The target was chorismate mutase from Treponema: MQKRLYSIRGASCAENTAESITDAVREMCSKLFRENSISGDDIVNIIFSMTADLDALNAATALRRADTGTDTSSVPLFTAQEASIKGMLPKVIRVMITAYLPEGTKVKPVYINGAQALRPDFAQS

The starting antibody Fv, numbered sequentially along each chain, was: VH: QLQLQESGPGLVKPSETLTLTCTVSGGSISSSNYYWVWIRQPPGKGLEWIGHIVYNGITFYNPSLKSRVTVSVDTSKNQFSLKLNSVAATDTALYYCARDNLTGTEFGIDIWGQGTLVTVSS VL: QSALTQPASVSGSPGQSITISCTGTSSDIGGYDLVSWYQQHPGKAPELMIYKVSTRPSGVSDRFSGSKSGNTASLTISGLQAEDEADYYCSSLTVSLTEVFGGGTKLTVL

Predicted complex (target, then binder):
Amino acid sequence: MQKRLYSIRGASCAENTAESITDAVREMCSKLFRENSISGDDIVNIIFSMTADLDALNAATALRRADTGTDTSSVPLFTAQEASIKGMLPKVIRVMITAYLPEGTKVKPVYINGAQALRPDFAQS
Amino acid sequence: QLQLQESGPGLVKPSETLTLTCTVSGGSISSSNYYWVWIRQPPGKGLEWIGHIVYNGITFYNPSLKSRVTVSVDTSKNQFSLKLNSVAATDTALYYCARDNLTGTEFGIDIWGQGTLVTVSS
Amino acid sequence: QSALTQPASVSGSPGQSITISCTGTSSDIGGYDLVSWYQQHPGKAPELMIYKVSTRPSGVSDRFSGSKSGNTASLTISGLQAEDEADYYCSSLTVSLTEVFGGGTKLTVL
Repeated sequence: MQKRLYSIRGASCAENTAESITDAVREMCSKLFRENSISGDDIVNIIFSMTADLDALNAATALRRADTGTDTSSVPLFTAQEASIKGMLPKVIRVMITAYLPEGTKVKPVYINGAQALRPDFAQS
Repeated sequence: QLQLQESGPGLVKPSETLTLTCTVSGGSISSSNYYWVWIRQPPGKGLEWIGHIVYNGITFYNPSLKSRVTVSVDTSKNQFSLKLNSVAATDTALYYCARDNLTGTEFGIDIWGQGTLVTVSS
Repeated sequence: QSALTQPASVSGSPGQSITISCTGTSSDIGGYDLVSWYQQHPGKAPELMIYKVSTRPSGVSDRFSGSKSGNTASLTISGLQAEDEADYYCSSLTVSLTEVFGGGTKLTVL
């Protein structure tokens, strides 16, 4: 079975506390790993972005501490601050997972906890 | 089927705090796909959004009310609540709780309580 | 923040079409495509008629349609009937994830 590289996206809102950021990262990443059948060994990297109003905890640190059911301990993680653009969505953590999946996979993004506004054209299950 | 019911006092004195509770029945409040909403309507006037909350405590408020408003959720009781401080006669209204659906197969405030009238009077 | 602007009233005759406008800013109507319309009969809670600008919930007549151009959304009711007489509110989820309602429009069926 041949695998190819995919980018799988997600977003969640959070409050600016370490607890809320950790809960959002855990929930969002757990859903992404489960719904796309992602194995930790197939992940190339995980990149987060956070809006400027979320500075209580690095999202990558939150993932290192979270139990998502998928071992990502050896996966490179990176967090960027989201560009501060007028009219930009507040209180948002975004993630992009780059991973190998079977060729022909239809990737399933995850938008939760109010971040659904970013993709109103997208149905969640 | 999911239903919402407001509860709380019908009469509150000026400068006091209004507390309302919405009980969710026929379904669970614990979902990342919904906002749980407070809306009010003064007699003979239009709808005013007060705020909404996600089940895990993330809140958003009407900027004009933000200094006086707290919305909270208690998932163990399947309830969410409104606290409005320092009420005045202009806070007299019919108060609704509601569900804002974010699932993508539907969007918008699709389930409303029947409303509870709160009068602010001495 | 600022209420969306709707006409205070509109009227039409049975069988006609009417349109209710809802004007906001780039931070609400002009932001995301998350505009909704609600119908409220006297003494009753509002009912969702249109969401995501132009989508009808199940059970809502196809006589109701919605559209948007720039910062103005519109609700059109065709084949006007006596039971359409009600108050109509637009709403928008803003780019700050707050909600804003219009001031409301009373529809009279003559």

Every structure and every effect on binding that follows was predicted by computer, and none was measured.

Round one was heavy S32L/T103H. Heavy Ser32 rested against target Ile112 and hydrogen-bonded through its backbone to Asn113 and Gln116, while heavy Thr103 shared a backbone hydrogen bond with target Gln124. Relative to the start, our working design, this pair was predicted to bind far worse. It could not be placed reliably on the target. Larger side chains may have crowded those close backbone contacts, though either change could have been responsible.

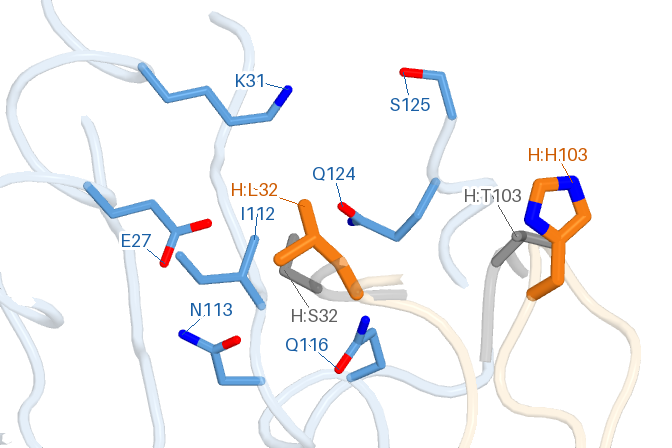
Heavy S32L/T103H is shown near target Ile112, Asn113 and Gln124, with old side chains gray, new ones orange and target residues blue. Throughout, dashed lines are the polar contacts of just the one model drawn; some don't hold up in repeat predictions, and the text doesn't count them.

Round two combined heavy S32N, again beside target Ile112, with light L97V, where leucine touched target Leu89. The prediction flagged this pair as looser than the working design. Valine still reached Leu89, and asparagine added a hydrogen bond to target Glu27. But heavy Tyr55 lost its own bond to Glu27, and heavy Thr103 its bond to Gln124, so the new contact may have displaced better ones.

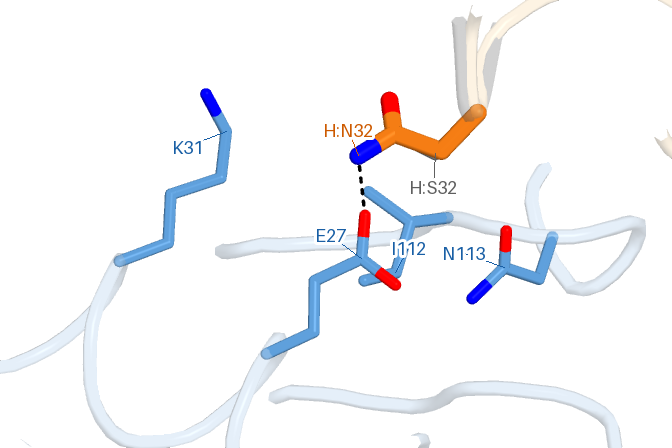
Heavy S32N is shown with target Glu27, Ile112 and Asn113.

Round three tried heavy T105D with light V95E. The threonine only grazed target Ala123, and the valine lay against target Gly87. Now, when it came to this pair, predicted binding got better, and it became the working design. Light Glu95 hydrogen-bonded to the backbone of Gly87, something a valine side chain cannot do. That may have outweighed placing heavy Asp105 near the like charge of target Asp121, although contacts also shifted around target Pro120 and Phe122.

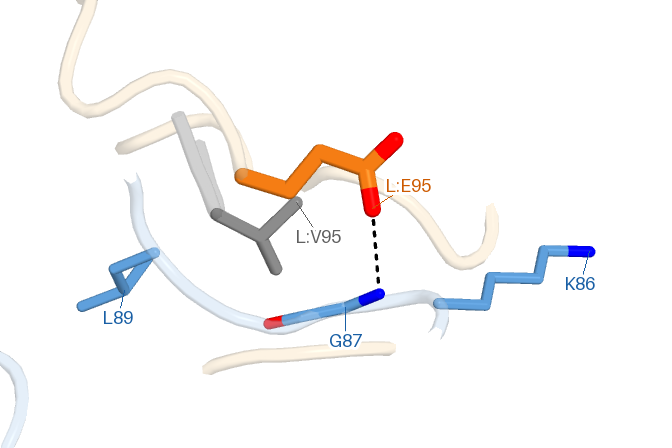
Light V95E is shown with target Lys86, Gly87 and Leu89.

Round four brought heavy Y35F and light L97F. The tyrosine sat against target Gly114, and the leucine against target Leu89 and Pro90. Relative to the working design, this variant was predicted to bind better, and both changes were carried forward. Heavy Phe35 held Gly114 without the hydroxyl. Light Phe97 kept the leucine's partners and also reached target Cys13, Gly114 and Ala117. A broad ring covering a largely nonpolar patch seems the likelier source of the gain, though it was not tested alone.

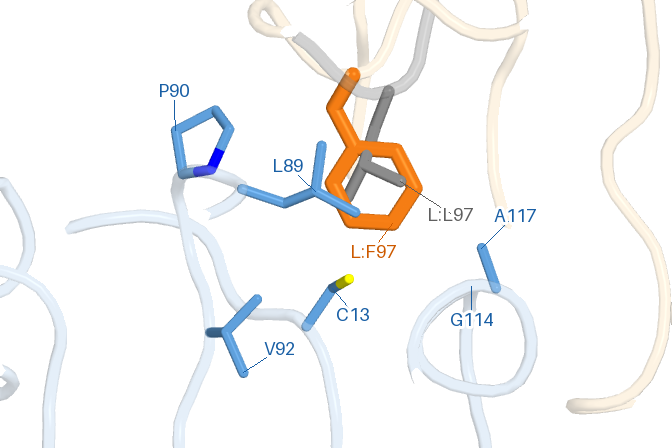
Light L97F is shown among target Cys13, Leu89, Pro90, Gly114 and Ala117.

Round five paired heavy I58R with light E95Y. The isoleucine lay across target Cys13, Ala14 and Glu15, while the glutamate by now only skimmed the target loop from Lys86 to Pro90. The prediction flagged this variant as far looser than the working design. No dependable bound arrangement emerged. Perhaps a long, charged arginine suited that surface poorly, or tyrosine crowded the loop.

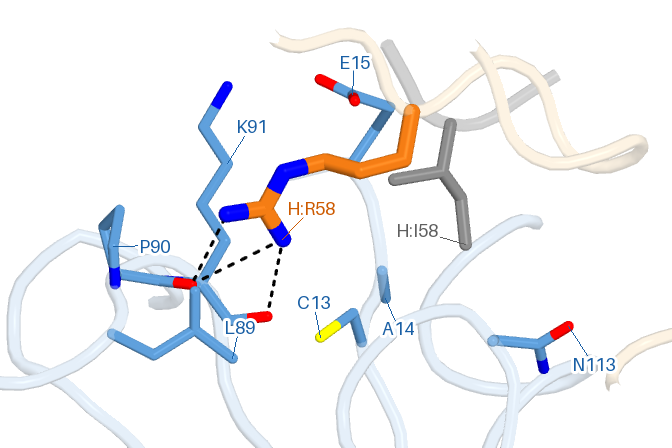
Heavy I58R is shown with target Cys13, Ala14 and Glu15.

Round six was heavy Y55F/N56F. Heavy Tyr55 hydrogen-bonded to target Glu27, and its neighbour Asn56 just brushed target Glu27 and Asn113. When it came to these two, modelled binding got much worse. Phe55 made no lasting contact, and Phe56 hardly engaged the target. Removing the tyrosine hydroxyl, a good donor to a carboxylate, plausibly cost more than a new bond from heavy Ser32 to Glu27 could repay.

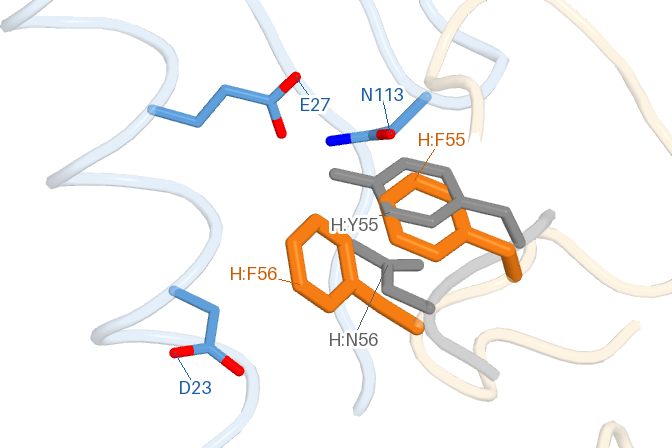
Heavy Y55F/N56F is shown with target Asp23, Glu27 and Asn113.

Round seven tried heavy T59V with light L34Y. The threonine hydrogen-bonded through its backbone to target Glu15 and Lys91, and through its side chain to Glu15. The leucine touched target Ala117 and Pro120. Relative to the working design, the pair was expected to bind about the same, and it was not kept. Valine retained only the backbone bonds, and tyrosine only Ala117. That suggests the threonine hydroxyl was dispensable, unless the two changes offset each other.

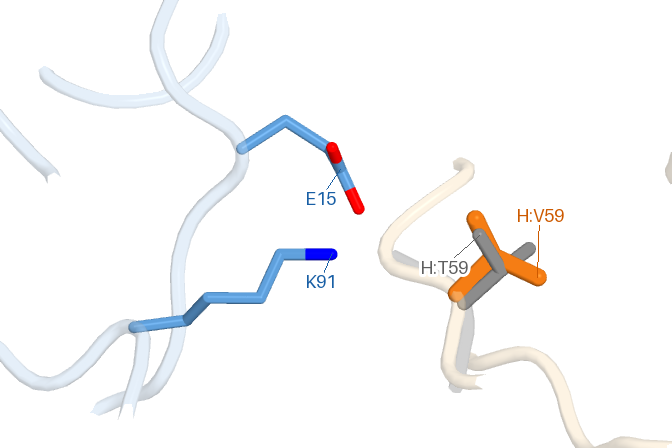
Heavy T59V is shown with target Glu15 and Lys91.

Round eight was heavy F35T/T59Y, replacing the ring on target Gly114 and that same threonine beside Glu15 and Lys91. The prediction flagged it as far looser than the working design, with no trustworthy placement. Glycine has no side chain, so a ring can lie close against it, and a small threonine may have left a gap. The bulk of heavy Tyr59 could also have hurt.

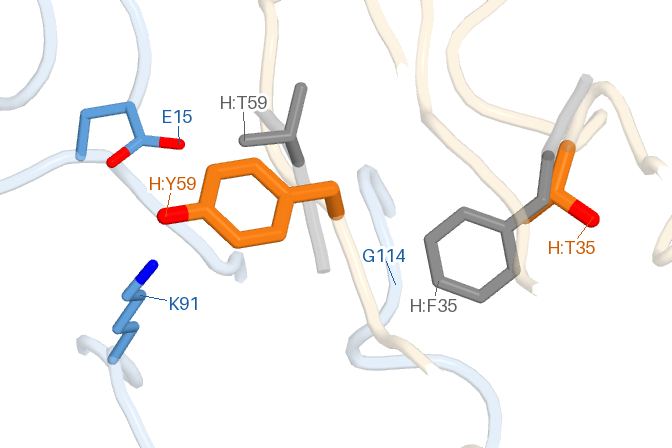
Heavy F35T/T59Y is shown with target Glu15, Lys91 and Gly114.

Round nine joined heavy T103K to light E99Y. At this stage the threonine only grazed target Gln124, and the glutamate had no regular partner on the target. With these changes, expected binding got much worse. Neither new side chain settled on the target, while light Tyr32 lost target Gly87 and light Leu93 lost target Leu89. The effect may have been indirect, since contacts at the changed positions do not explain it.

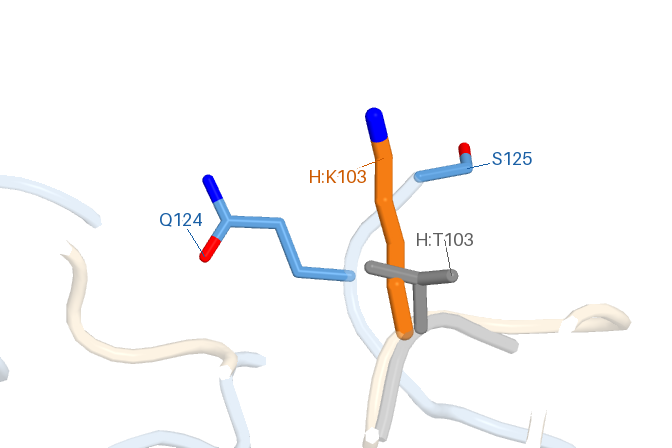
Heavy T103K is shown with target Gln124 and Ser125.

Round ten introduced heavy Y55R and light L93R, where tyrosine bonded to target Glu27 and leucine leaned on target Leu89. Relative to the working design, this variant was computed to bind far worse, and its position on the target was uncertain. You might expect arginine to suit a glutamate, but a salt bridge needs the geometry to fit. A charge beside nonpolar Leu89 may also have been costly.

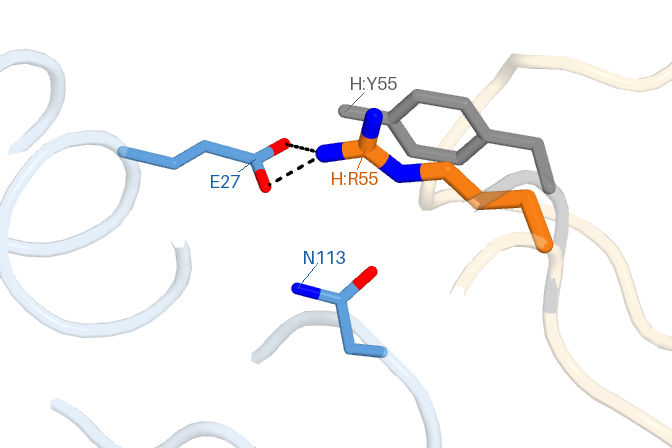
Heavy Y55R is shown with target Glu27 and Asn113.

Round eleven took heavy Y55N, again at the partner of Glu27, with light K52Y. That lysine lay against target Pro120 and hydrogen-bonded to its backbone. The prediction flagged the pair as much looser than the working design. Heavy Asn55 merely brushed target Asn113, and light Tyr52 met target Phe122 instead of Pro120. Asparagine was presumably too short to reach Glu27, and both hydrogen bonds were gone.

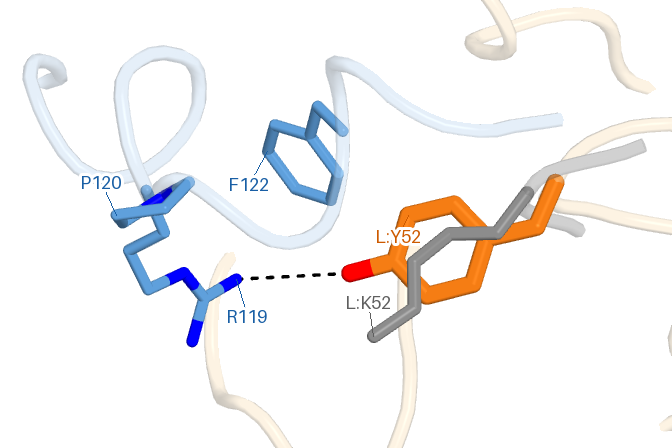
Light K52Y is shown with target Arg119, Pro120 and Phe122.

Round twelve changed the same partners of target Glu27 and Pro120, with heavy Y55F and light K52E. When it came to this version, predicted binding got far worse. Phenylalanine only skimmed target Asn113, and glutamate found no stable contact. Neither side chain normally donates a hydrogen bond, which likely mattered opposite a carboxylate and a backbone carbonyl.

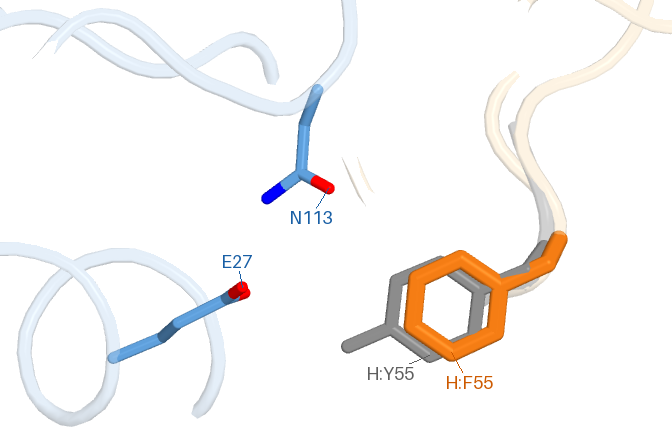
Heavy Y55F is shown with target Glu27 and Asn113.

Round thirteen was heavy T59K/D105T. Heavy Thr59 bonded to target Glu15 and Lys91, while heavy Asp105 had no consistent contact. Relative to the working design, this pair was predicted to bind better, and both changes were kept. Lys59 preserved the backbone bonds, Thr105 stayed unengaged, and heavy Ile58 picked up target Asn113. Adding positive charge near Glu15 and removing negative charge near target Asp121 may have helped, but no new salt bridge appeared, so the contacts leave the reason open.

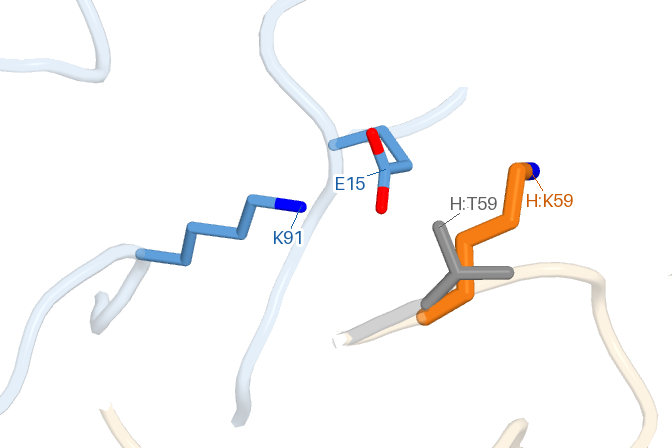
Heavy T59K is shown with target Glu15 and Lys91.

Round fourteen tried heavy Y55H/G57R. The tyrosine still held target Glu27, and the glycine scarcely met target Glu15. The prediction flagged this variant as far looser than the working design. Histidine only brushed target Asn113, and arginine made little more of Glu15 than glycine had. Histidine can donate a hydrogen bond, but it probably lacked tyrosine's reach.

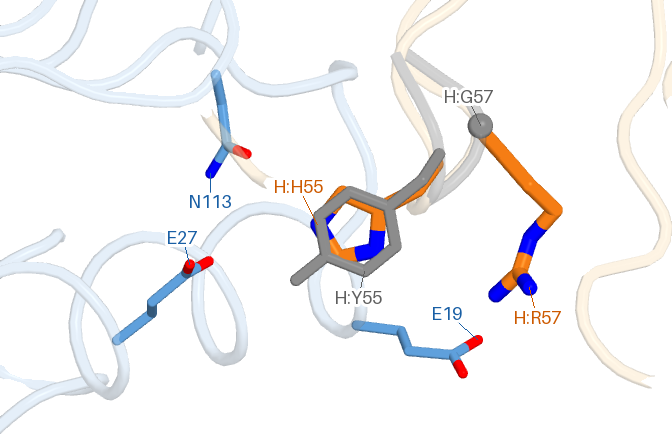
Heavy Y55H/G57R is shown with target Glu19, Glu27 and Asn113.

Round fifteen was heavy S32F/I58S. The serine nestled against target Ile112, with backbone bonds to Asn113 and Gln116, and the isoleucine covered target Cys13, Ala14 and Asn113. When it came to this pair, computed binding got much worse, and no reliable complex emerged. It may have put bulk where there was little room, removed it where it was useful, or both.

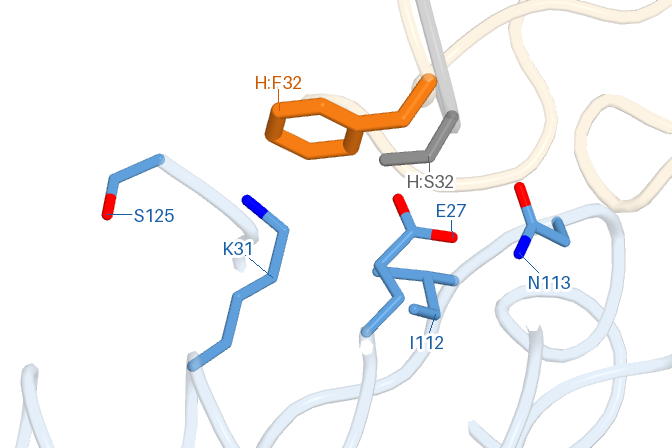
Heavy S32F, laid onto the working design's pose, is shown with target Glu27, Lys31, Ile112 and Asn113.

The best of the series was therefore the design from round thirteen, predicted to bind far better than the start, with a confidently modelled interface. It carried heavy Y35F/T59K and light V95E/L97F, heavy position 105 having returned to threonine.

Its sequence was: VH: QLQLQESGPGLVKPSETLTLTCTVSGGSISSSNYFWVWIRQPPGKGLEWIGHIVYNGIKFYNPSLKSRVTVSVDTSKNQFSLKLNSVAATDTALYYCARDNLTGTEFGIDIWGQGTLVTVSS VL: QSALTQPASVSGSPGQSITISCTGTSSDIGGYDLVSWYQQHPGKAPELMIYKVSTRPSGVSDRFSGSKSGNTASLTISGLQAEDEADYYCSSLTESFTEVFGGGTKLTVL

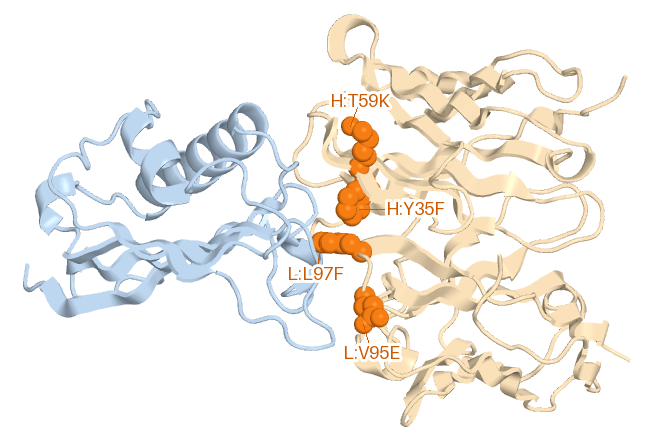
The whole final complex is shown with the target pale blue, the binder pale orange and side chains that differ from the start as orange spheres.

So what does this target want? Changes always came in pairs, so each preference is an inference. On the heavy chain, the predictions favor a small Ser32 beside target Ile112 and Asn113, an aromatic ring at 35 over Gly114, and a nonpolar Ile58 on Cys13 and Ala14. Most consistently, they favor Tyr55 donating to target Glu27, since every variant without it was predicted to bind far worse. Heavy position 59 works mainly through its backbone, with lysine in the best design.

On the light chain, they favor Phe97 across the target patch around Leu89 and Pro90, a nonpolar Leu93 on Leu89, and Lys52 donating to the backbone of target Pro120. Light Glu95 came with a predicted gain, though its hydrogen bond did not persist. The things to avoid appear to be bulk at heavy 32, charge in place of the nonpolar contacts, and the loss of either donor. Heavy Thr103 and light Glu99 also deserve caution, because a residue that makes little contact may still be holding its neighbours in place.